# Substitutions in a nanobody against prophage pi2 protein 38

A phenylalanine sits among the strand residues of this site on prophage pi2 protein 38, from Eubacteriales, and polar loops complete the surface. The binder is a nanobody with three recognition loops, CDR1 to CDR3. All structures and outcomes here are predictions from a model, and none has been checked by experiment.

Target sequence: MTQIELCNQLKTIGYPVAYHHFTTSPDPPYIVYIRTTDDNISSDYKVHGKFKNYQVELYTVKKDLEAERKIEEILNTIDPEYKTFEEYIQSEQMYQVVYQIKVIERR

Starting nanobody: QVQLVESGGGLVQAGDSLRLSCAASGRHITFYAMGWFRQAPGKERERVASIEGFDSSTDYADSVKGRFTISRDNAKRTLYLQMNTLKPEDTAVYYCAAKRGSDYDYWGQGTQVTVSS

Backbone model:
């Protein structure tokens, strides 16, 4: 799965999606995703599978189990062993759920 | 829009302890990794300690193992460096740095630590 394919799957949820950050943050819910590992394995490997790590961040005003379910359905098809972390961001008055996924990217 | 702000530096005697703090200010951003770096006059900047993601995986330079402890308070969004048994060779400007993606792209202004013998 490529970064573009991941972005497209996240977009099917219907919330705004951005890589790394939004220039101007939309109203929640919204999704940000980012690649978190150094590219120690060149994408020039045409025959080798590579793990790429992503962090997917969900932002909501209230604890939103339906929004979480929508993301988790997608992530279960990609990396069913994804790790989660939740935080309330006091300065923004929002919940953040962070998903850490490992993605096999083949060329 | 995001700044890392270090504090807690100063002048101390050899054998003393200091605790450095680093707070993120401005817009909230979740970092994959954070770390402390230092630069002594005439030397290249070196990594002192790092903490990765939210699983708290830590790593230390050999020169500080057993003396320094990195930690993170998620509720306060603050990174700490506890520095024990300080030596004159620990004298440097200490920088807080953070990695949102794959590189350390966020840096504080630095805080001076001076250890006199």
């Amino acid at each position: 799965m490529t970064q573009i394919e991941l972005c497209n799957q996240l977009k099917t949820i219907g919330y705004p999606v951005a890589y790394h950050h939004f220039t101007t943050s939309p109203d929640p819910p919204y999704i940000v995703y980012i690649r978190t590992t150094d590219d120690n394995i060149s994408s020039d490997y045409k025959v080798h599978g590579k793990f790429k790590n992503y962090q997917v961040e969900l932002y909501t005003v209230k604890k939103d189990l339906e929004a979480e379910r929508k993301i988790e359905e997608i992530l279960n098809t990609i990396d069913p062993e994804y790790k989660t972390f939740e935080e309330y961001i006091q300065s923004e008055q929002m919940y953040q759920v962070v998903y850490q996924i490992k993605v096999i990217e083949r060329r | 829009q995001v700044q890392l702000v270090e504090s807690g530096g100063g002048l101390v005697q050899a054998g003393d302890s200091l605790r450095l703090s680093c707070a993120a200010s401005g817009r909230h951003i979740t970092f994959y990794a954070m770390g402390w770096f230092r630069q002594a006059p005439g030397k290249e900047r070196e990594r002192v300690a790092s903490i990765e993601g939210f699983d708290s995986s830590t790593d230390y330079a050999d020169s500080v193992k057993g003396r320094f402890t990195i930690s993170r308070d998620n509720a306060k969004r603050t990174l700490y460096l506890q520095m024990n048994t300080l030596k004159p060779e620990d004298t440097a400007v200490y920088y807080c740095a953070a990695k949102r993606g794959s590189d350390y792209d966020y840096w504080g202004q630095g805080t001076q630590v001076t250890v006199s013998s």

Numbering runs sequentially along each chain and follows no antibody scheme. Every substitution is in the nanobody, and each mutant is made from and compared with the running best, initially the starting design.

1. Is the effect of tyrosine 32 to glutamate on affinity positive, negative, or null? This CDR1 tyrosine rests against target Thr36. The predicted effect is positive, and the mutant becomes the running best. Glu32 keeps that contact and hydrogen-bonds to target Gln55, while binder His28 gains contact with target Glu92. These additions may outweigh repulsion from nearby target Glu57.

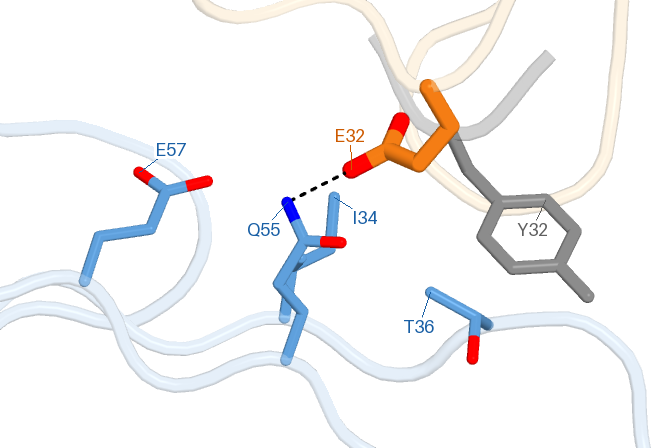
Tyrosine 32 to glutamate near target Thr36, Gln55 and Glu57, with the old side chain gray, the new one orange and target residues blue. Throughout, dashed lines are the polar contacts of just the one model drawn; some don't hold up in repeat predictions, and the text doesn't count them.

2. Does arginine 27 to tryptophan sacrifice binding strength? In CDR1, Arg27 hydrogen-bonds to target Ser25 and the backbone of target Phe22 and Thr23. Yes, predicted strength falls sharply, and the model cannot place the mutant reliably. A rigid indole probably cannot replace arginine's reach and hydrogen-bond donors.

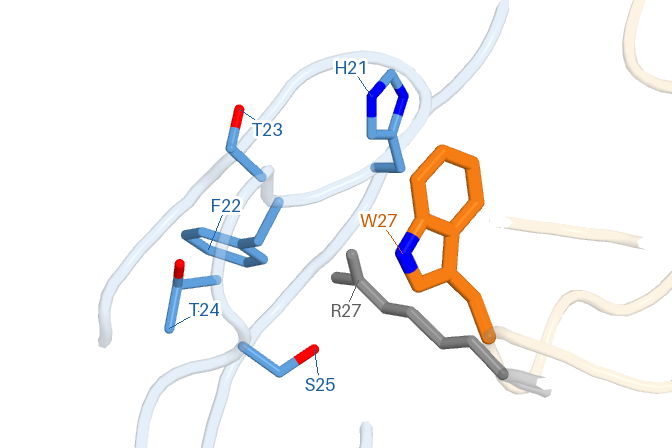
Arginine 27 to tryptophan beside target Phe22, Thr23 and Ser25.

3. Do arginine 27 to glycine, phenylalanine 54 to tryptophan and arginine 100 to lysine improve complementarity? Arg27 bonds to the target as just described, and Phe54 in CDR2 lies against target Gln55, Phe85 and Val98. Arg100 in CDR3 contacts target His20 and Ile34, hydrogen-bonds to the His20 backbone and forms a salt bridge with target Glu57. No, predicted binding is far worse, with no dependable placement. Lysine keeps the charge but lacks arginine's broad bonding group, though any of the three could be responsible.

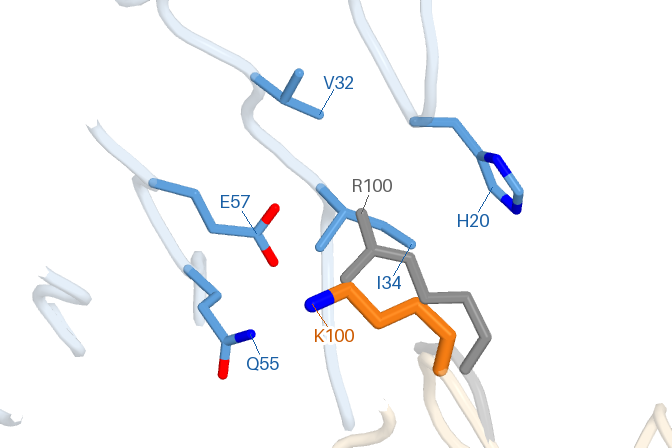
Arginine 100 to lysine, laid onto the earlier design's pose, near target His20, Ile34 and Glu57.

4. How do phenylalanine 54 to leucine, aspartate 55 to serine and tyrosine 106 to leucine alter recognition? Phe54 covers target Gln55, Phe85 and Val98, neighbouring Asp55 has no lasting partner, and Tyr106 in CDR3 grazes target His20. Modelled recognition worsens. Leu54 meets target Phe85 and Gln100, Ser55 brushes that phenylalanine, and Leu106 makes no stable contact. Binder Lys99 gains a hydrogen bond to target Thr37, but Glu32 loses its bond to target Gln55. Losing the ring at 54 is a plausible cause, though it is not isolated here.

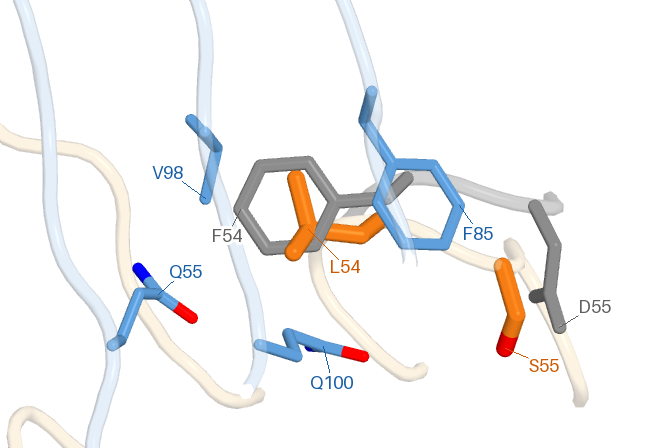
Phenylalanine 54 to leucine and aspartate 55 to serine near target Phe85, Val98 and Gln100.

5. Could you tell me whether threonine 30 to methionine, arginine 100 to histidine and glycine 101 to arginine improve affinity? Thr30 in CDR1 hydrogen-bonds to target Gln96, Arg100 bridges to target Glu57, and Gly101 skims target Ile34, Arg35 and Thr36. No, predicted affinity drops steeply, and the complex is uncertain. Removing a hydroxyl, shortening the bridging residue and crowding a glycine position could each contribute.

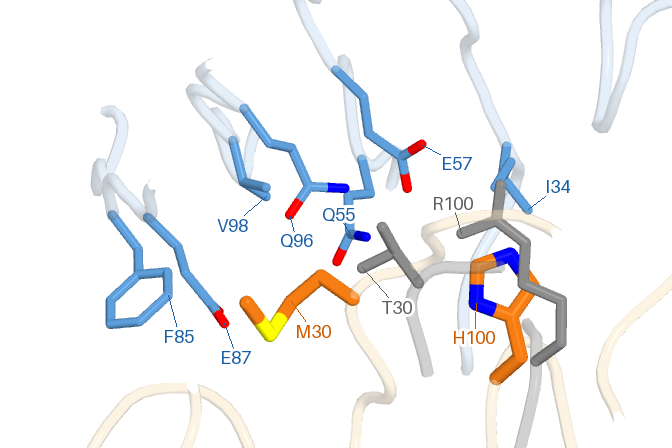
Threonine 30 to methionine and arginine 100 to histidine near target Ile34, Glu57 and Gln96.

6. Is the combined effect of glutamate 32 to tyrosine, serine 102 to aspartate and aspartate 103 to tyrosine positive, negative, or null? Glu32 touches target Thr36 and bonds to target Gln55. In CDR3, Ser102 grazes target Thr36 and Thr37, while Asp103 has no regular partner. The computed effect on affinity is negative. Asp102 hydrogen-bonds to target Thr37, but Tyr103 finds no partner and Tyr32 retains only target Thr36. Undoing the first substitution may account for the decline.

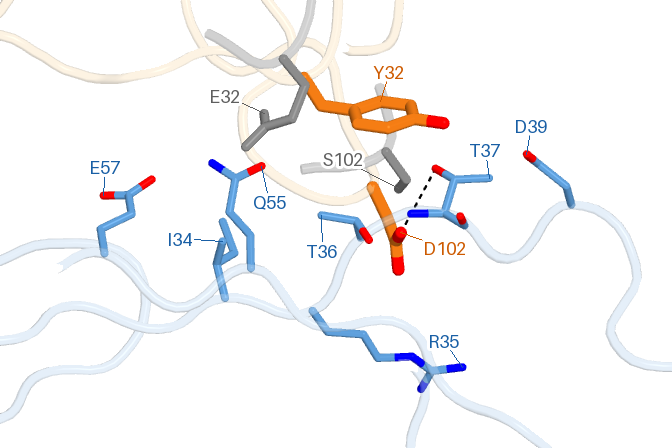
Glutamate 32 to tyrosine and serine 102 to aspartate near target Thr36, Thr37 and Gln55.

7. Do threonine 30 to valine, glutamate 32 to aspartate and aspartate 55 to glutamate sacrifice binding strength? Thr30 and Glu32 hydrogen-bond to target Gln96 and Gln55 respectively, and Asp55 has no steady partner. Yes, expected strength is greatly reduced, and no trustworthy binding arrangement emerges. Valine lacks threonine's hydroxyl and aspartate has less reach than glutamate, so these conservative-looking changes may break both bonds.

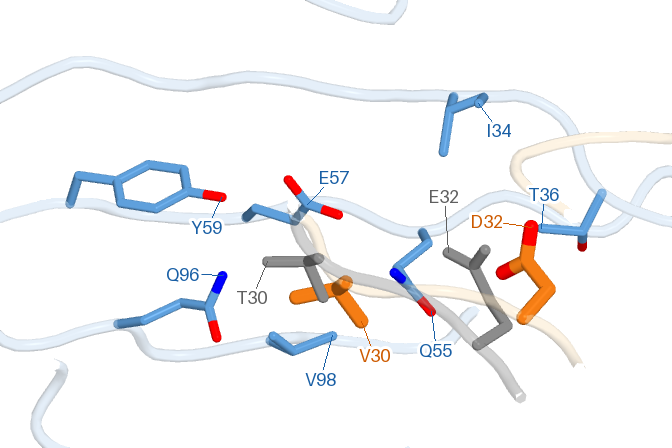
Threonine 30 to valine and glutamate 32 to aspartate near target Gln55, Glu57 and Gln96.

8. Does histidine 28 to alanine improve complementarity with the target? This CDR1 histidine leans on target Ile89 and Glu92. No, modelled binding worsens greatly, and the nanobody's position becomes uncertain. A methyl group presumably cannot cover the surface that the ring does.

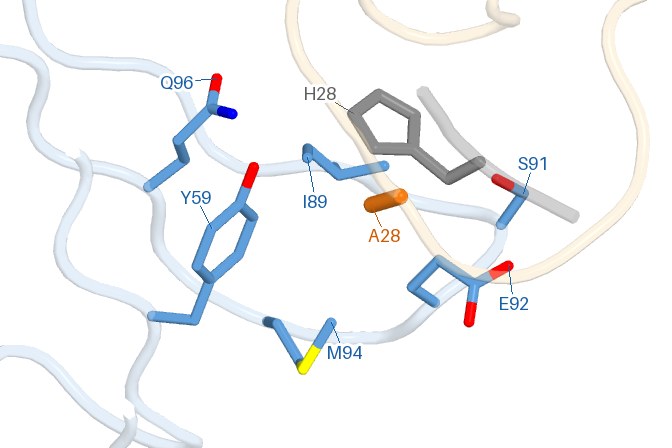
Histidine 28 to alanine beside target Ile89 and Glu92.

9. How does phenylalanine 54 to isoleucine alter the way the binder recognises the target? The ring spans target Gln55, Phe85 and Val98. Predicted recognition worsens. Ile54 keeps the two hydrophobic partners but loses the glutamine. As leucine also hinted, a flat ring seems to fit this patch better than a smaller, branched side chain.

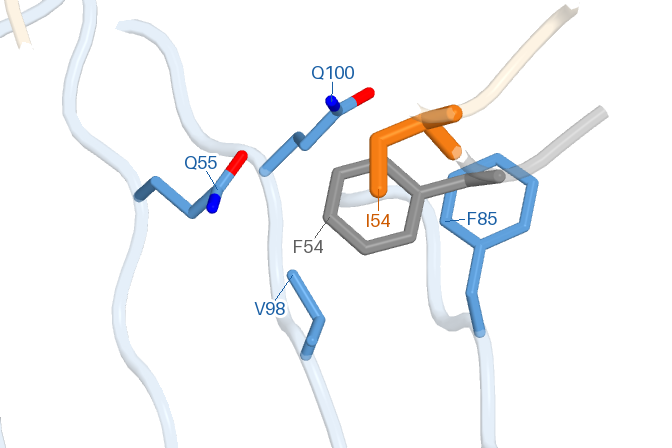
Phenylalanine 54 to isoleucine near target Gln55, Phe85 and Val98.

10. Can you tell me whether glutamate 32 to asparagine, aspartate 59 to serine and serine 102 to glutamate improve affinity? Glu32 bonds to target Gln55 close to target Glu57, Asp59 in CDR2 has no lasting contact, and Ser102 skims target Thr36 and Thr37. Yes, predicted affinity improves, and all three enter the running best. Asn32 rests on target Thr36, giving up both the hydrogen bond and the repulsion, and Ser59 brushes target Asn40. Glu102 forms a salt bridge with target Arg35 and a backbone hydrogen bond with target Thr37. Binder Ser50 and Glu52 gain hydrogen bonds to target Asp39, although Glu52 nears the like charge of target Asp38. Better charge matching may explain the gain, but the credit cannot be divided.

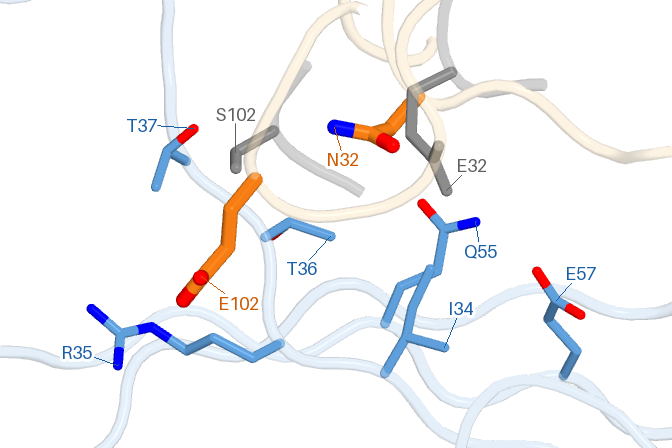
Glutamate 32 to asparagine and serine 102 to glutamate near target Arg35, Thr36, Thr37 and Glu57.

11. Is the effect of lysine 99 to tyrosine on affinity positive, negative, or null? This CDR3 lysine now hydrogen-bonds to target Thr37 and forms a salt bridge with target Asp39. The expected effect is negative. Tyr99 holds no steady contact, and binder Ser50 also loses its bond to target Asp39. That acidic loop probably favors a flexible, positively charged partner.

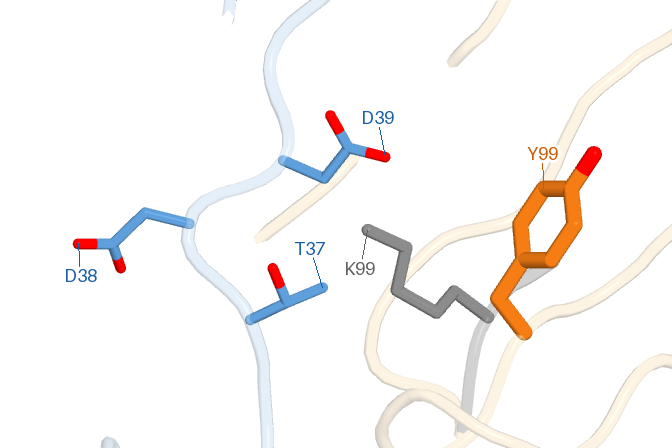
Lysine 99 to tyrosine beside target Thr37, Asp38 and Asp39.

12. Do asparagine 32 to tyrosine, serine 59 to aspartate and glutamate 102 to isoleucine sacrifice binding strength? Asn32 touches target Thr36, Ser59 grazes target Asn40, and Glu102 pairs with target Arg35. Yes, computed strength falls a long way. Tyr32 meets target Thr36 and Thr37, Asp59 lacks a partner, and Ile102 lies against target Arg35 and Thr36 with no salt bridge. The bonds from binder Ser50 and Glu52 to target Asp39 also vanish. Nonpolar contact seems a poor replacement for this polar network.

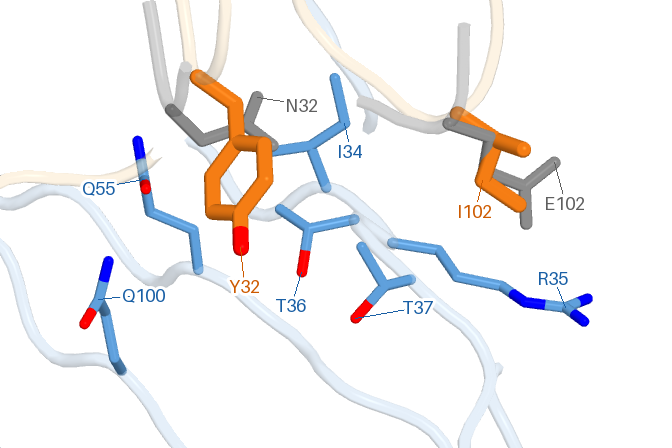
Asparagine 32 to tyrosine and glutamate 102 to isoleucine near target Arg35, Thr36 and Thr37.

13. Does aspartate 55 to serine improve complementarity with the target? Asp55 now makes only glancing contact with target Lys83. Yes, predicted binding improves, and this mutant becomes the running best. Ser55 merely brushes target Phe85, so the contacts do not explain the gain. The result suggests that the fourth mutant suffered from its other substitutions, although the background differs.

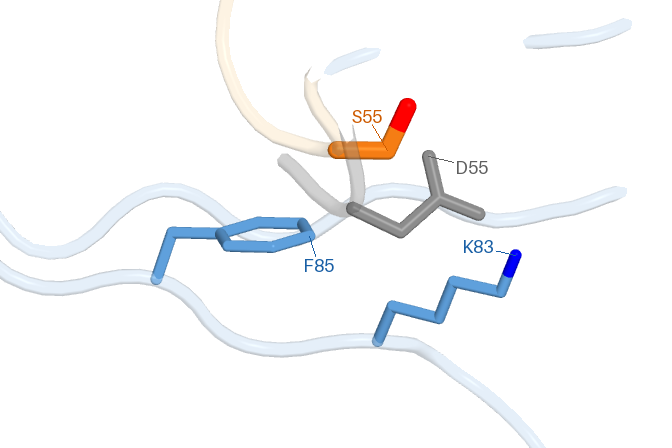
Aspartate 55 to serine near target Lys83 and Phe85.

14. How do threonine 30 to lysine, asparagine 32 to serine and serine 57 to glycine alter recognition? Thr30 touches target Glu57 and bonds to target Gln96, Asn32 rests on target Thr36, and Ser57 in CDR2 skims target Asn40. Modelled recognition is much worse. Ser32 and Gly57 keep the same partners, while Lys30 gains a salt bridge with target Glu87 but touches the glutamine without bonding to it. All three mutants replacing Thr30 fare badly, which suggests its hydroxyl matters, though none changes it alone.

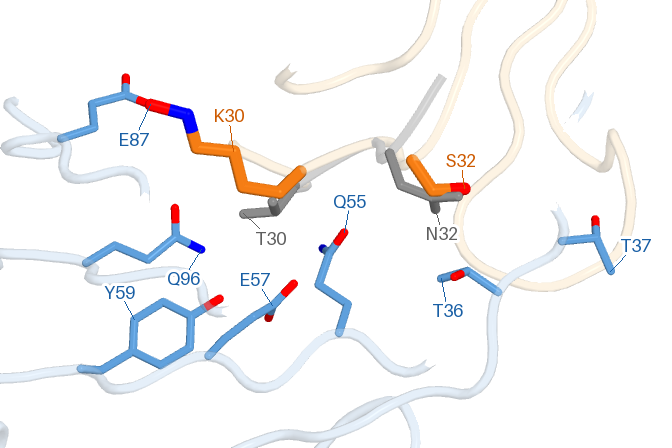
Threonine 30 to lysine and asparagine 32 to serine near target Thr36, Glu87 and Gln96.

15. Would you tell me whether glutamate 102 to aspartate improves affinity? Glu102 lies along target Arg35, Thr36 and Thr37, with its salt bridge and backbone hydrogen bond. No, predicted affinity drops. Asp102 preserves both bonds, but of those residues it fits closely against only Thr37. Glutamate's extra methylene apparently supplies useful packing.

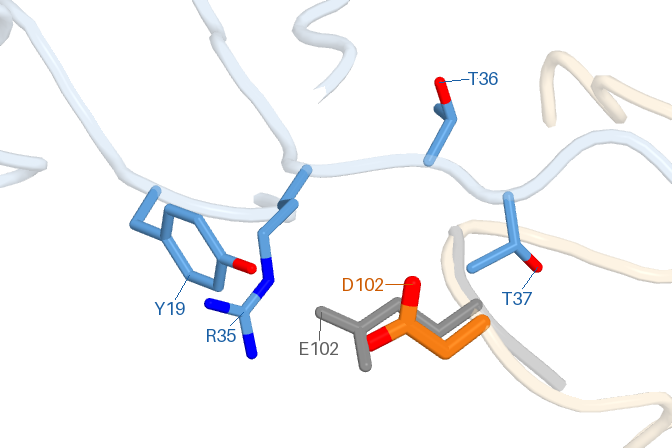
Glutamate 102 to aspartate beside target Arg35, Thr36 and Thr37.

16. Is the effect of serine 57 to alanine on affinity positive, negative, or null? Ser57 lightly touches target Asn40. The computed effect is about null, and the running best keeps serine. Ala57 makes the same faint contact, so the hydroxyl probably contributes little.

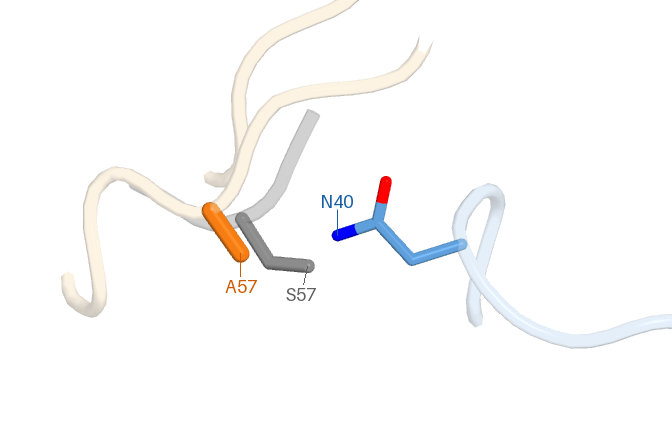
Serine 57 to alanine near target Asn40.

17. Does histidine 28 to proline sacrifice binding strength? His28 now rests on target Ile89. Yes, predicted strength is much lower. Pro28 touches target Ile89 and Glu92, but binder Arg100 loses contact with target Ile34. Proline may distort CDR1 and, like alanine, may be too small to stand in for histidine.

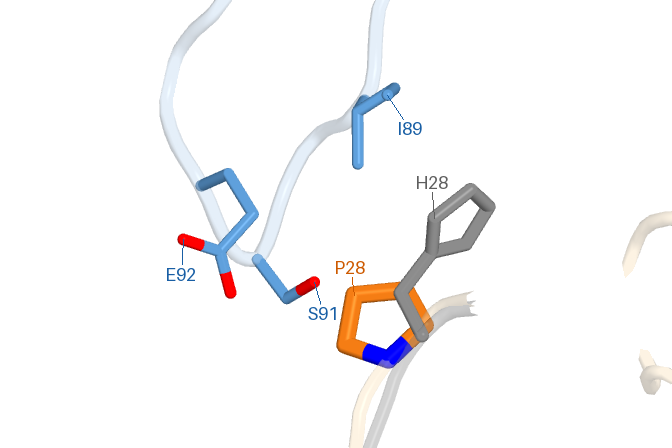
Histidine 28 to proline beside target Ile89 and Glu92.

The best design overall is the thirteenth mutant, which differs from the start by Asn32, Ser55, Ser59 and Glu102. It is predicted to bind far better than the start, with a confidently modelled interface.

Final nanobody: QVQLVESGGGLVQAGDSLRLSCAASGRHITFNAMGWFRQAPGKERERVASIEGFSSSTSYADSVKGRFTISRDNAKRTLYLQMNTLKPEDTAVYYCAAKRGEDYDYWGQGTQVTVSS

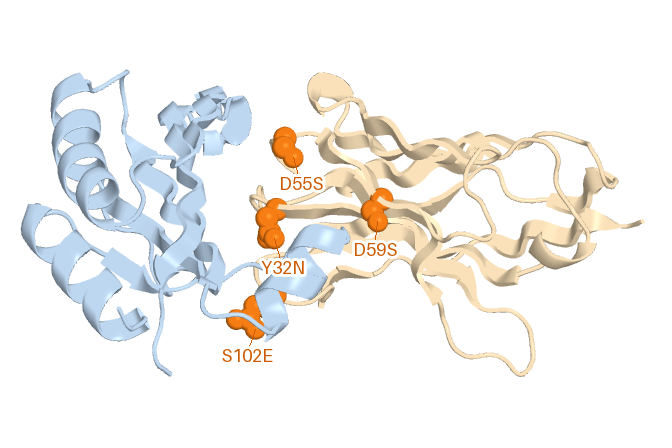
The whole final complex, with the target pale blue, the binder pale orange and side chains that differ from the start as orange spheres.

Along the target's strands, the predictions favor binder His28 against target Ile89 and the ring of binder Phe54 over target Phe85 and Val98. With less direct evidence, they favor the hydroxyl of binder Thr30 for target Gln96, and binder Arg100 between target His20 and Glu57.

Along target Arg35 to Asp39, they favor matched charges of sufficient length: binder Glu102 for the arginine and binder Lys99 for the aspartate. Compact, neutral polar residues suit binder positions 32, 55 and 59, and position 57 accepts serine or alanine.

The changes that the predictions disfavor are tryptophan at binder position 27, alanine or proline at 28, tyrosine at 32 or 99, branched aliphatic side chains at 54, and a shorter or nonpolar residue at 102.